User: The target is a putative transcriptional regulator from Paenibacillus: MIKIKIAEMLGKHKMSRKDLAEATGIRQATVGLLYNEEIKRIEVEWLDKICKVFNCSLTDIIDYYPDDMITEESSYVLQNNKLEEQPHLKRIIRTNE

The starting binder is an antibody Fv: VH: QVQLVQSGAEVKKPGSSVKVSCKASGYTFTDHNLNWVRQAPGQGLEYLGIILPNLGLTNYNEKFKGRVTITADKSTSTAYMELSSLRSEDTAVYYCARSDNLDDDGTTSIAVWGQGTMVTVSS VL: DVVMTQSPLSLPVTLGQPASISCRSSQSLLEDKGTSHLYWFQQRPGQSPRRLIYQASNRDSGVPDRFSGSGSGTDFTLKISRVEAEDVGVYYCMQDNQMPYTFGQGTKLEIK

Co-folded model of the target and the binder:
């Protein structure tokens, strides 16, 4: 599955959706769709602008999790007790902390 | 009480630069974004750009490509707008304007304006 | 750029009568939660602009209730139910949905 991480990145940077729209020049409605994870089409230019604003990599704002990597039985404390809250589709997430 | 106090009127020659200051008071400077807008005599309003002081980020109207620079000094709660390569059509009143919050979801809008700074470009 | 078109550009009004100003955007200003990114400002002679209406229909603090905003998407209206002498000035609509933010041409309201 594809996971859009704009909401958590805004939280990490203490930014509003309007701040991101103002900094990137992306329409506020589009930023709203990214935030709510309701967007169906993404322009490559948007990804470039967003990564520059957050000073981050692409996988920090959008990532792919293969379905075979998401099992309830294999969900386990791997590192620093970080887990995704998906009962039947839990993602094993590793942190470097 | 929120106030934006701008620097005084300036007369400039074509080809020179102008730097207008906007001193903010009555709020935490980094909590609000600052916009710059100009108005030529007898004309409408034109957006120049924005600074996000907490992030140190700017975004400019492409029409002023390469001529406008917006900066801020957090220690003095002062924003600056510099316009270079001045032309006679740059004669205008220049405003700084603060955005304020409209809701808890981070929606903001231009609300508080400075008094304006007249910049006259003539030979 | 989003083009904002106001009508009329000059509005002579008899004191105590209603006034209506139209603003049209070249693109929809509607966001997903049903609000429109449209604002009305009043600029009295020799003064800085003052926000009257935010998000198409909400009056700012201290704005008299004779001012009202309406519309959604691309078509918006500012109404003054009974024009008073202090209402003389230029009225601007503005969008902040997309950078650069853009203003209408202005509507000059005068008492005839």
């Amino acid at each position: 599955m594809i996971k859009i991480k704009i909401a958590e990145m805004l939280g990490k940077h203490k930014m509003s959706r309007k701040d991101l729209a103002e900094a990137t020049g992306i329409r506020q409605a589009t930023v709203g769709l990214l935030y709510n994870e309701e967007i169906k089409r993404i322009e490559v230019e948007w990804l470039d602008k967003i990564c520059k604003v957050f000073n981050c990599s692409l996988t920090d704002i959008i990532d792919y999790y293969p379905d075979d990597m998401i099992t309830e039985e294999s969900s386990y404390v791997l590192q620093n007790n970080k887990l995704e809250e998906q009962p039947h589709l839990k993602r094993i997430i590793r942190t470097n902390e | 009480q929120v106030q934006l106090v701008q620097s005084g009127a300036e007369v400039k020659k074509p080809g020179s630069s102008v730097k207008v200051s906007c001193k903010a008071s009555g709020y935490t400077f980094t909590d609000h974004n600052l916009n710059w807008v100009r108005q030529a005599p007898g004309q409408g309003l034109e957006y120049l750009g924005i600074i996000l002081p907490n992030l140190g980020l700017t975004n400019y109207n492409e029409k002023f490509k390469g001529r406008v620079t917006i900066t801020a000094d957090k220690s003095t709660s002062t924003a600056y707008m510099e316009l270079s390569s001045l032309r006679s059509e740059d004669t205008a009143v220049y405003y700084c304007a603060r955005s304020d919050n409209l809701d808890d979801d981070g929606t903001t809008s231009i609300a508080v304006w400075g008094q304006g700074t007249m910049v006259t470009v003539s030979s | 750029d989003v083009v904002m078109t106001q009508s009329p550009l000059s509005l002579p009004v008899t004191l105590g009568q209603p006034a209506s100003i139209s603003c049209r955007s070249s693109q929809s200003l509607l966001e997903d939660k049903g609000t429109s990114h449209l604002y009305w400002f009043q600029q009295r002679p020799g003064q800085s602009p003052r926000r009257l209406i935010y998000q198409a229909s909400n009056r700012d603090s201290g704005v008299p209730d004779r001012f009202s905003g309406s519309g959604s998407g691309t078509d918006f209206t500012l109404k003054i139910s009974r024009v008073e002498a202090e209402d003389v000035g230029v009225y601007y609509c503005m969008q902040d949905n997309q950078m650069p933010y853009t203003f209408g041409q202005g509507t000059k309201l005068e008492i005839k």

Where do they meet?

Reply: The modelled site lies mainly on the target's helices and loops from His13 to Asn36, a stretch rich in charged and polar side chains. Binder residues carry H: or L: for the heavy or light chain, and target residues have no prefix. Numbering runs sequentially along each chain, without an antibody numbering scheme. Every structure and outcome here is computed, and none rests on a binding measurement.

User: What does H:Ser109→Glu do in CDR-H3?

Reply: Predicted binding is unchanged. Serine only grazes Lys18, and so does glutamate. Opposite charges are near each other, but no salt bridge forms. The starting design remains the incumbent, the best so far, on which each substitution is made until another design outranks it.

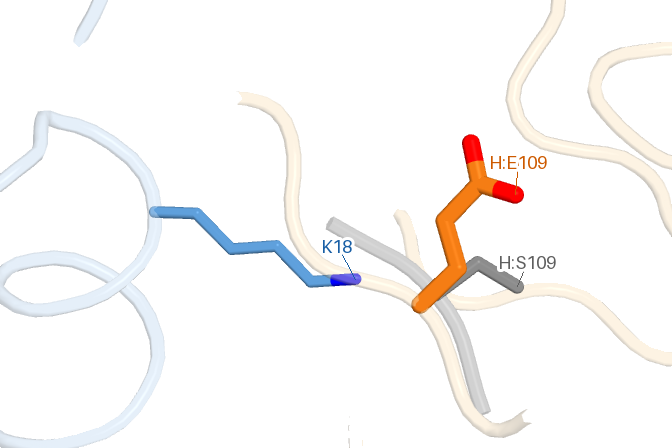
H:Ser109→Glu beside Lys18, with the old side chain gray, the new one orange and target residues blue. Throughout, dashed lines are the polar contacts of just the one model drawn; the text follows the consensus of the predictions, so the two can differ.

User: And L:Tyr101→Phe in CDR-L3?

Reply: This is expected to hurt, so tyrosine stays. It rests against Glu22 and hydrogen-bonds to it. Phenylalanine lacks the hydroxyl, which suggests that the bond matters, although the variant's pose is too uncertain to show what its ring does.

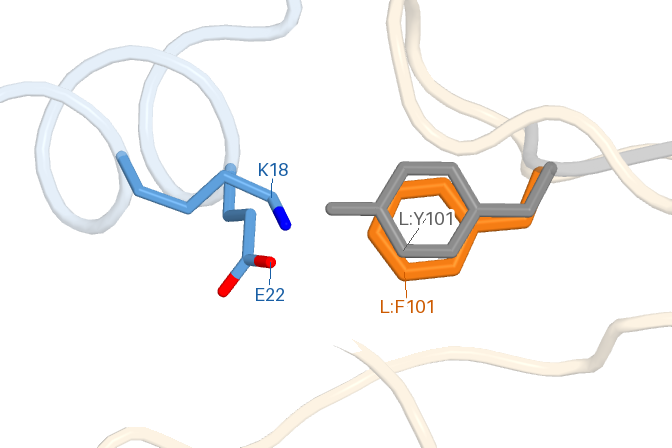
L:Tyr101→Phe with the target's Lys18 and Glu22.

User: How about L:Leu30→Met in CDR-L1?

Reply: The design ranks level with the incumbent. Either hydrophobic side chain merely brushes Ala29, so methionine's flexibility seems to find little use here.

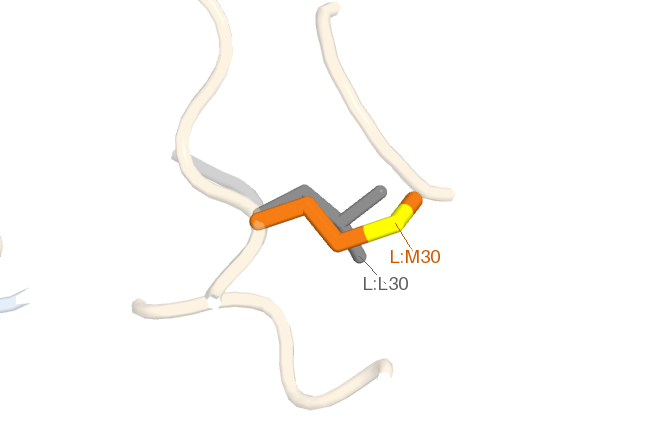
L:Leu30→Met, with no target residue near enough to draw.

User: What happens with L:Gln98→Glu in CDR-L3?

Reply: Predicted binding holds steady. Glutamine lies against Arg27 and hydrogen-bonds to it. Glutamate keeps the packing but loses the bond, with no salt bridge in its place. L:Met99 gains contact with Glu22, which may compensate.

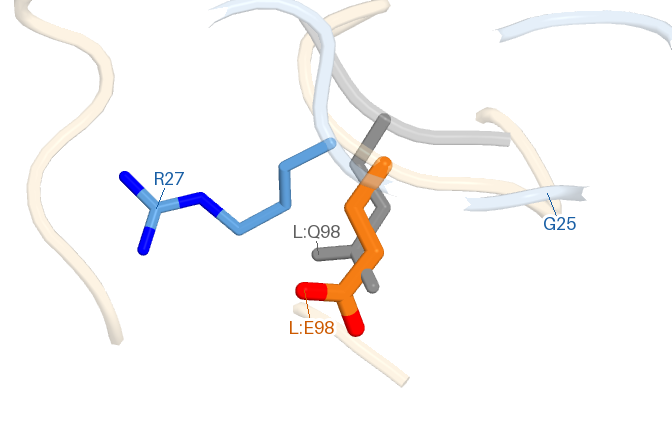
L:Gln98→Glu near Gly25 and Arg27.

User: And H:Gly106→Tyr in CDR-H3?

Reply: It ranks about the same. Glycine has only marginal contact with Ser16 and Lys18, while tyrosine settles against Arg17. Aromatic rings often pair well with arginine, but this added contact brings no predicted advantage.

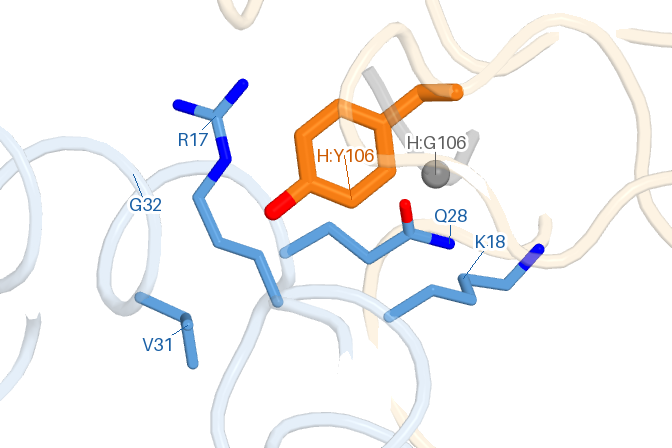
H:Gly106→Tyr with Arg17, Lys18, Gln28, Val31 and Gly32, the old binder overlaid on the new pose.

User: What about L:Gln27→Ala in CDR-L1?

Reply: This is expected neither to help nor to hurt. Glutamine's hydrogen bond to Arg27 disappears, and alanine makes no lasting contact with the target. The bond appears dispensable, perhaps because water can replace it.

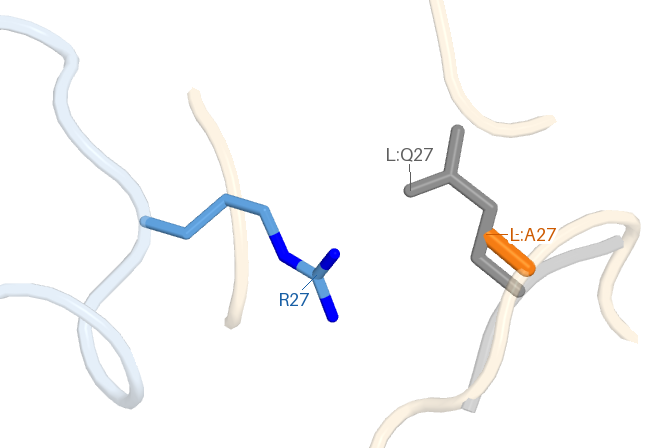
L:Gln27→Ala beside the target's Arg27.

User: And L:Gln27→Glu?

Reply: Again, predicted binding is unchanged. The hydrogen bond to Arg27 becomes a salt bridge, and the backbone of H:Asp105 gains a hydrogen bond to Arg17. Since alanine, glutamine and glutamate rank alike, this position probably contributes little.

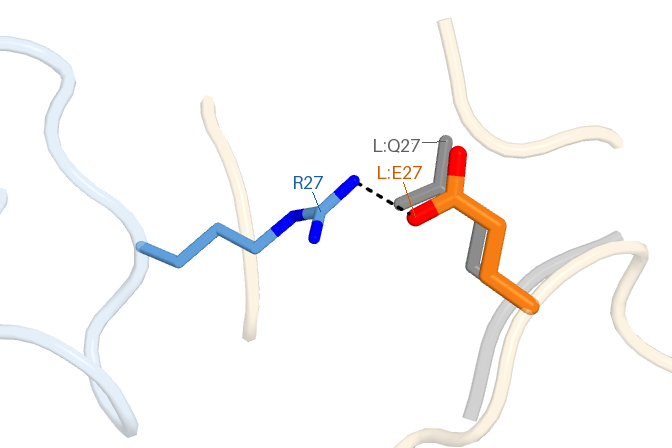
L:Gln27→Glu beside the target's Arg27.

User: How does L:Asp32→Met in CDR-L1 fare?

Reply: It roughly ties with the incumbent, still the starting design. Aspartate sits near Glu38, another negative charge, whereas methionine leans against Leu33. Trading possible repulsion for hydrophobic contact looks favorable, so the contacts do not explain the tie.

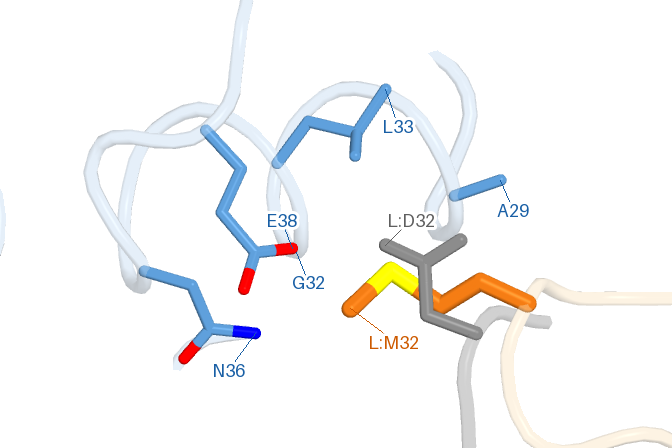
L:Asp32→Met among Ala29, Gly32, Leu33, Asn36 and Glu38.

User: What about its neighbor, L:Glu31→Asp?

Reply: Predicted binding is improved, and this design becomes the incumbent. Direct contact stays faint: glutamate skims Gln28, and aspartate skims Gln28 and Ala29. The larger change is next door, where L:Asp32 gains a salt bridge to Arg17 and fits against Gly32. Shortening the side chain by one methylene plausibly lets the loop seat its neighbor better.

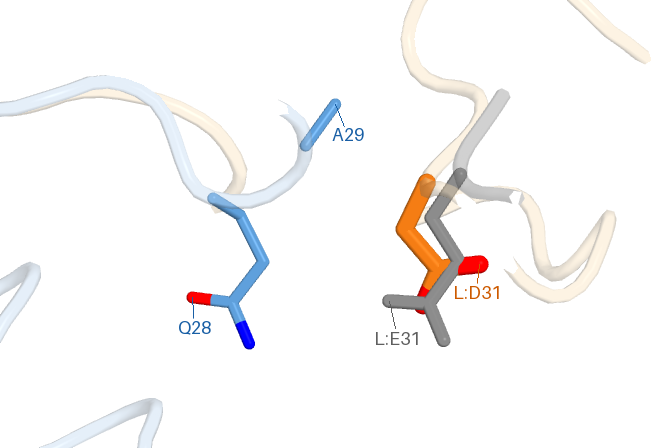
L:Glu31→Asp near Gln28 and Ala29.

User: From there, what does L:Asn97→Trp do in CDR-L3?

Reply: The ranking hardly moves, so asparagine stays. Both residues hydrogen-bond to Gln28 through their backbone. Tryptophan adds packing against Gln28 and Ala29, and the L:Asp96 backbone gains a bond to Gln28. However, packing is lost between H:Thr108 and Lys18, L:Asp32 and Gly32, and L:His37 and Gln28. The bulky ring may displace as much as it adds.

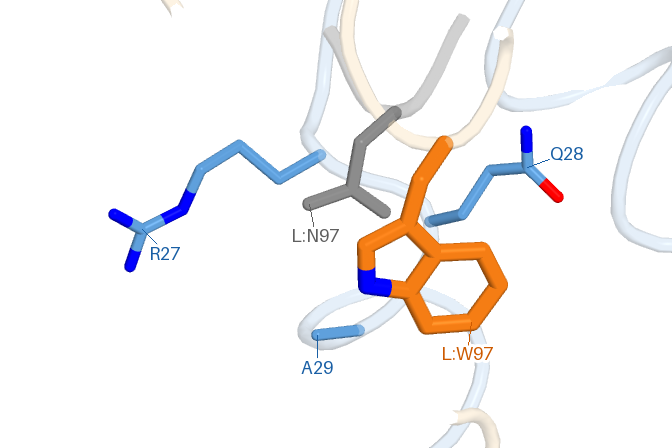
L:Asn97→Trp with Arg27, Gln28 and Ala29.

User: And L:Asp32→Gly?

Reply: This design ranks lower. In the incumbent, aspartate forms the salt bridge to Arg17, lies against Gly32 and hydrogen-bonds to Asn36. Glycine has no side chain to offer and may loosen the loop, but the variant cannot be placed reliably, so that explanation is an inference.

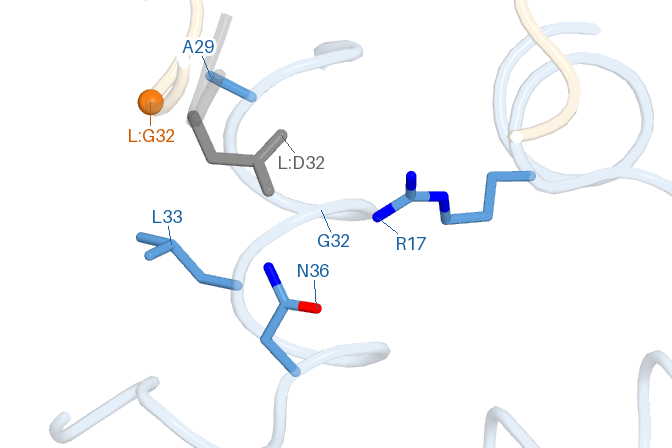
L:Asp32→Gly overlaid on the earlier design's pose, with Arg17, Ala29, Gly32, Leu33 and Asn36.

User: What about L:Asp32→Ile?

Reply: Predicted binding is reduced, so aspartate stays. Isoleucine nestles against Gly32, Leu33 and Asn36, and the L:Asp96 backbone gains a bond to Gln28, but the Arg17 salt bridge and Asn36 hydrogen bond are gone. Methionine may have been tolerated earlier because, alongside L:Glu31, aspartate had no salt bridge to lose. A position's value can depend on its neighbors.

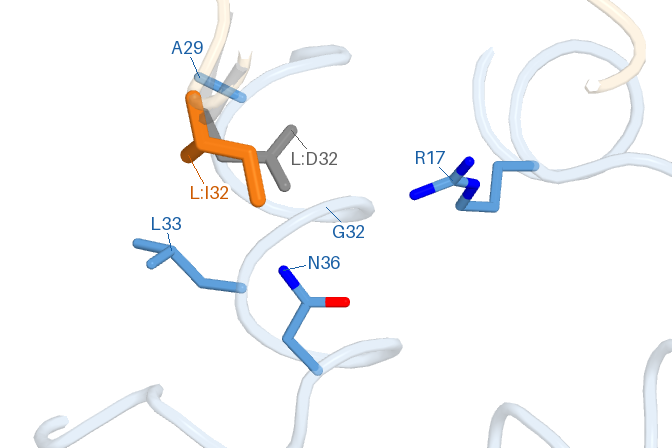
L:Asp32→Ile among Arg17, Ala29, Gly32, Leu33 and Asn36.

User: How does H:Gly106→Gln compare?

Reply: It leaves predicted binding about where it was. Glycine grazes Ser16 and Lys18, and glutamine only extends that light contact to Arg17. Like tyrosine, it offers no evident advantage over glycine.

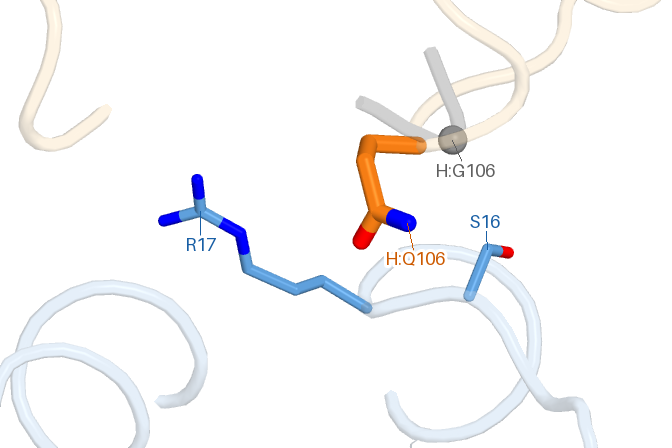
H:Gly106→Gln near Ser16 and Arg17.

User: And H:Asn59→Met in CDR-H2?

Reply: The substitution is expected to hurt and is not kept. Asparagine hydrogen-bonds to the backbone of Glu22, while methionine only rests against that residue. H:Thr108 also loses its packing with Lys18, but that happens with L:Asn97→Trp without a net penalty, so the missing hydrogen bond is the likelier cause.

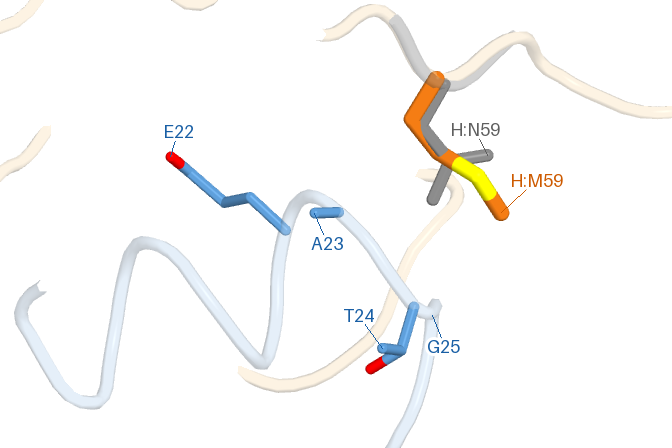
H:Asn59→Met with Glu22, Ala23, Thr24 and Gly25.

User: What does H:Leu55→Phe do in the same loop?

Reply: It ranks higher and joins L:Asp31 in the incumbent. Leucine contacts Met15, whereas phenylalanine spreads across Lys14, Met15 and Asp19. The broad ring probably covers more of the methionine and the nonpolar portions of its charged neighbors, enough to outweigh lost packing between H:Thr108 and Lys18.

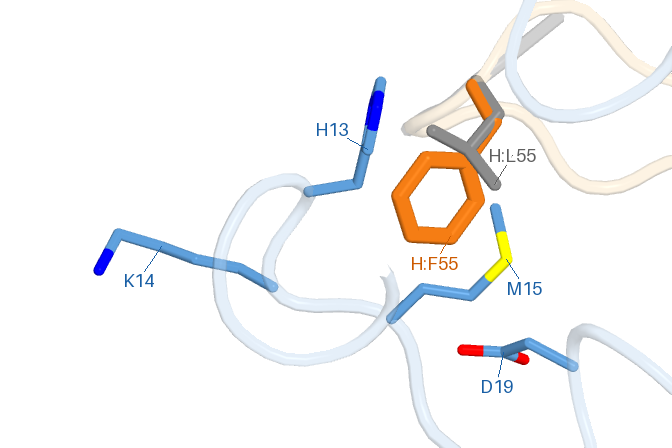
H:Leu55→Phe with His13, Lys14, Met15 and Asp19.

User: How about H:Thr108→His in CDR-H3?

Reply: This is expected to help, and it is carried forward. Histidine preserves threonine's backbone hydrogen bond to Lys18, fits against Lys18 and Glu22, and hydrogen-bonds to Glu22. Elsewhere, L:Gln98 gains a bond to the Gly25 backbone. A flat, polar ring seems to suit this spot by supplying both packing surface and a partner for the carboxylate.

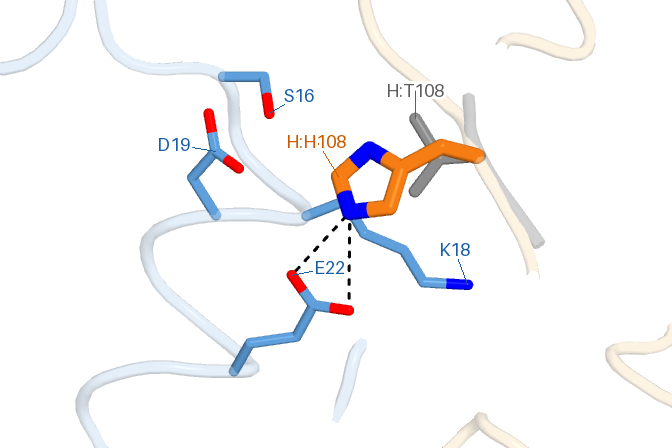
H:Thr108→His with Ser16, Lys18, Asp19 and Glu22.

User: And H:His108→Lys?

Reply: Predicted binding is reduced, so histidine remains. Lysine forms a salt bridge with Asp19 but gives up histidine's bonds and packing with Lys18 and Glu22. The L:Gln98 bond to Gly25 also goes, although the L:Asp96 backbone gains one to Lys18. The new charge pair apparently cannot replace the ring's fit.

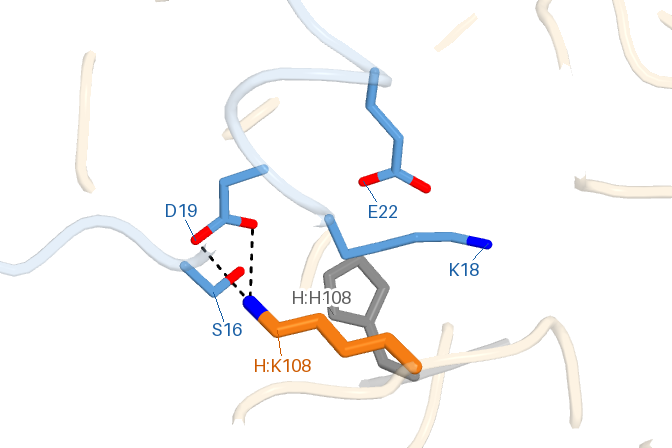
H:His108→Lys with Ser16, Lys18, Asp19 and Glu22.

User: Which design ranks highest overall?

Reply: The one combining L:Glu31→Asp, H:Leu55→Phe and H:Thr108→His. It ranks far higher than the start, and its interface is predicted with confidence.

Its sequence is: VH: QVQLVQSGAEVKKPGSSVKVSCKASGYTFTDHNLNWVRQAPGQGLEYLGIILPNFGLTNYNEKFKGRVTITADKSTSTAYMELSSLRSEDTAVYYCARSDNLDDDGTHSIAVWGQGTMVTVSS VL: DVVMTQSPLSLPVTLGQPASISCRSSQSLLDDKGTSHLYWFQQRPGQSPRRLIYQASNRDSGVPDRFSGSGSGTDFTLKISRVEAEDVGVYYCMQDNQMPYTFGQGTKLEIK

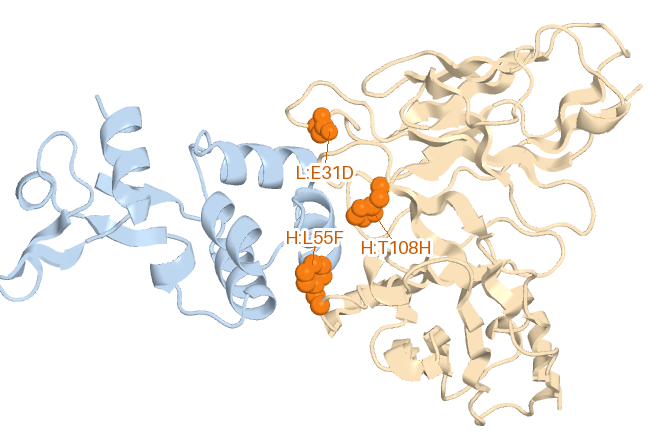
The whole final complex, with the target pale blue, the binder pale orange and side chains that differ from the start as orange spheres.

User: What does this target want from a binder?

Reply: The predictions favor hydrogen-bonding partners around Glu22: a polar ring at H:His108, a hydroxyl-bearing ring at L:Tyr101 and an amide at H:Asn59 for the target's backbone. They also favor a broad aromatic side chain at H:Phe55 over Met15, and short acidic ones at L:Asp31 and L:Asp32, the first apparently helping the second reach Arg17.

In the modelled interface, H:Asn33 also hydrogen-bonds to Asp19 and Glu22, H:Ile50 and H:Leu52 supply packing there, and L:Asp96 pairs with Lys18, though no substitution tests their importance.

The predictions argue against replacing the polar contacts of L:Tyr101, H:Asn59 or a well-seated L:Asp32 with nonpolar side chains, against glycine in place of L:Asp32, and against lysine in place of H:His108. Extra charge at L:Gln27, L:Gln98 or H:Ser109, or extra bulk at H:Gly106 or L:Asn97, brings no expected gain.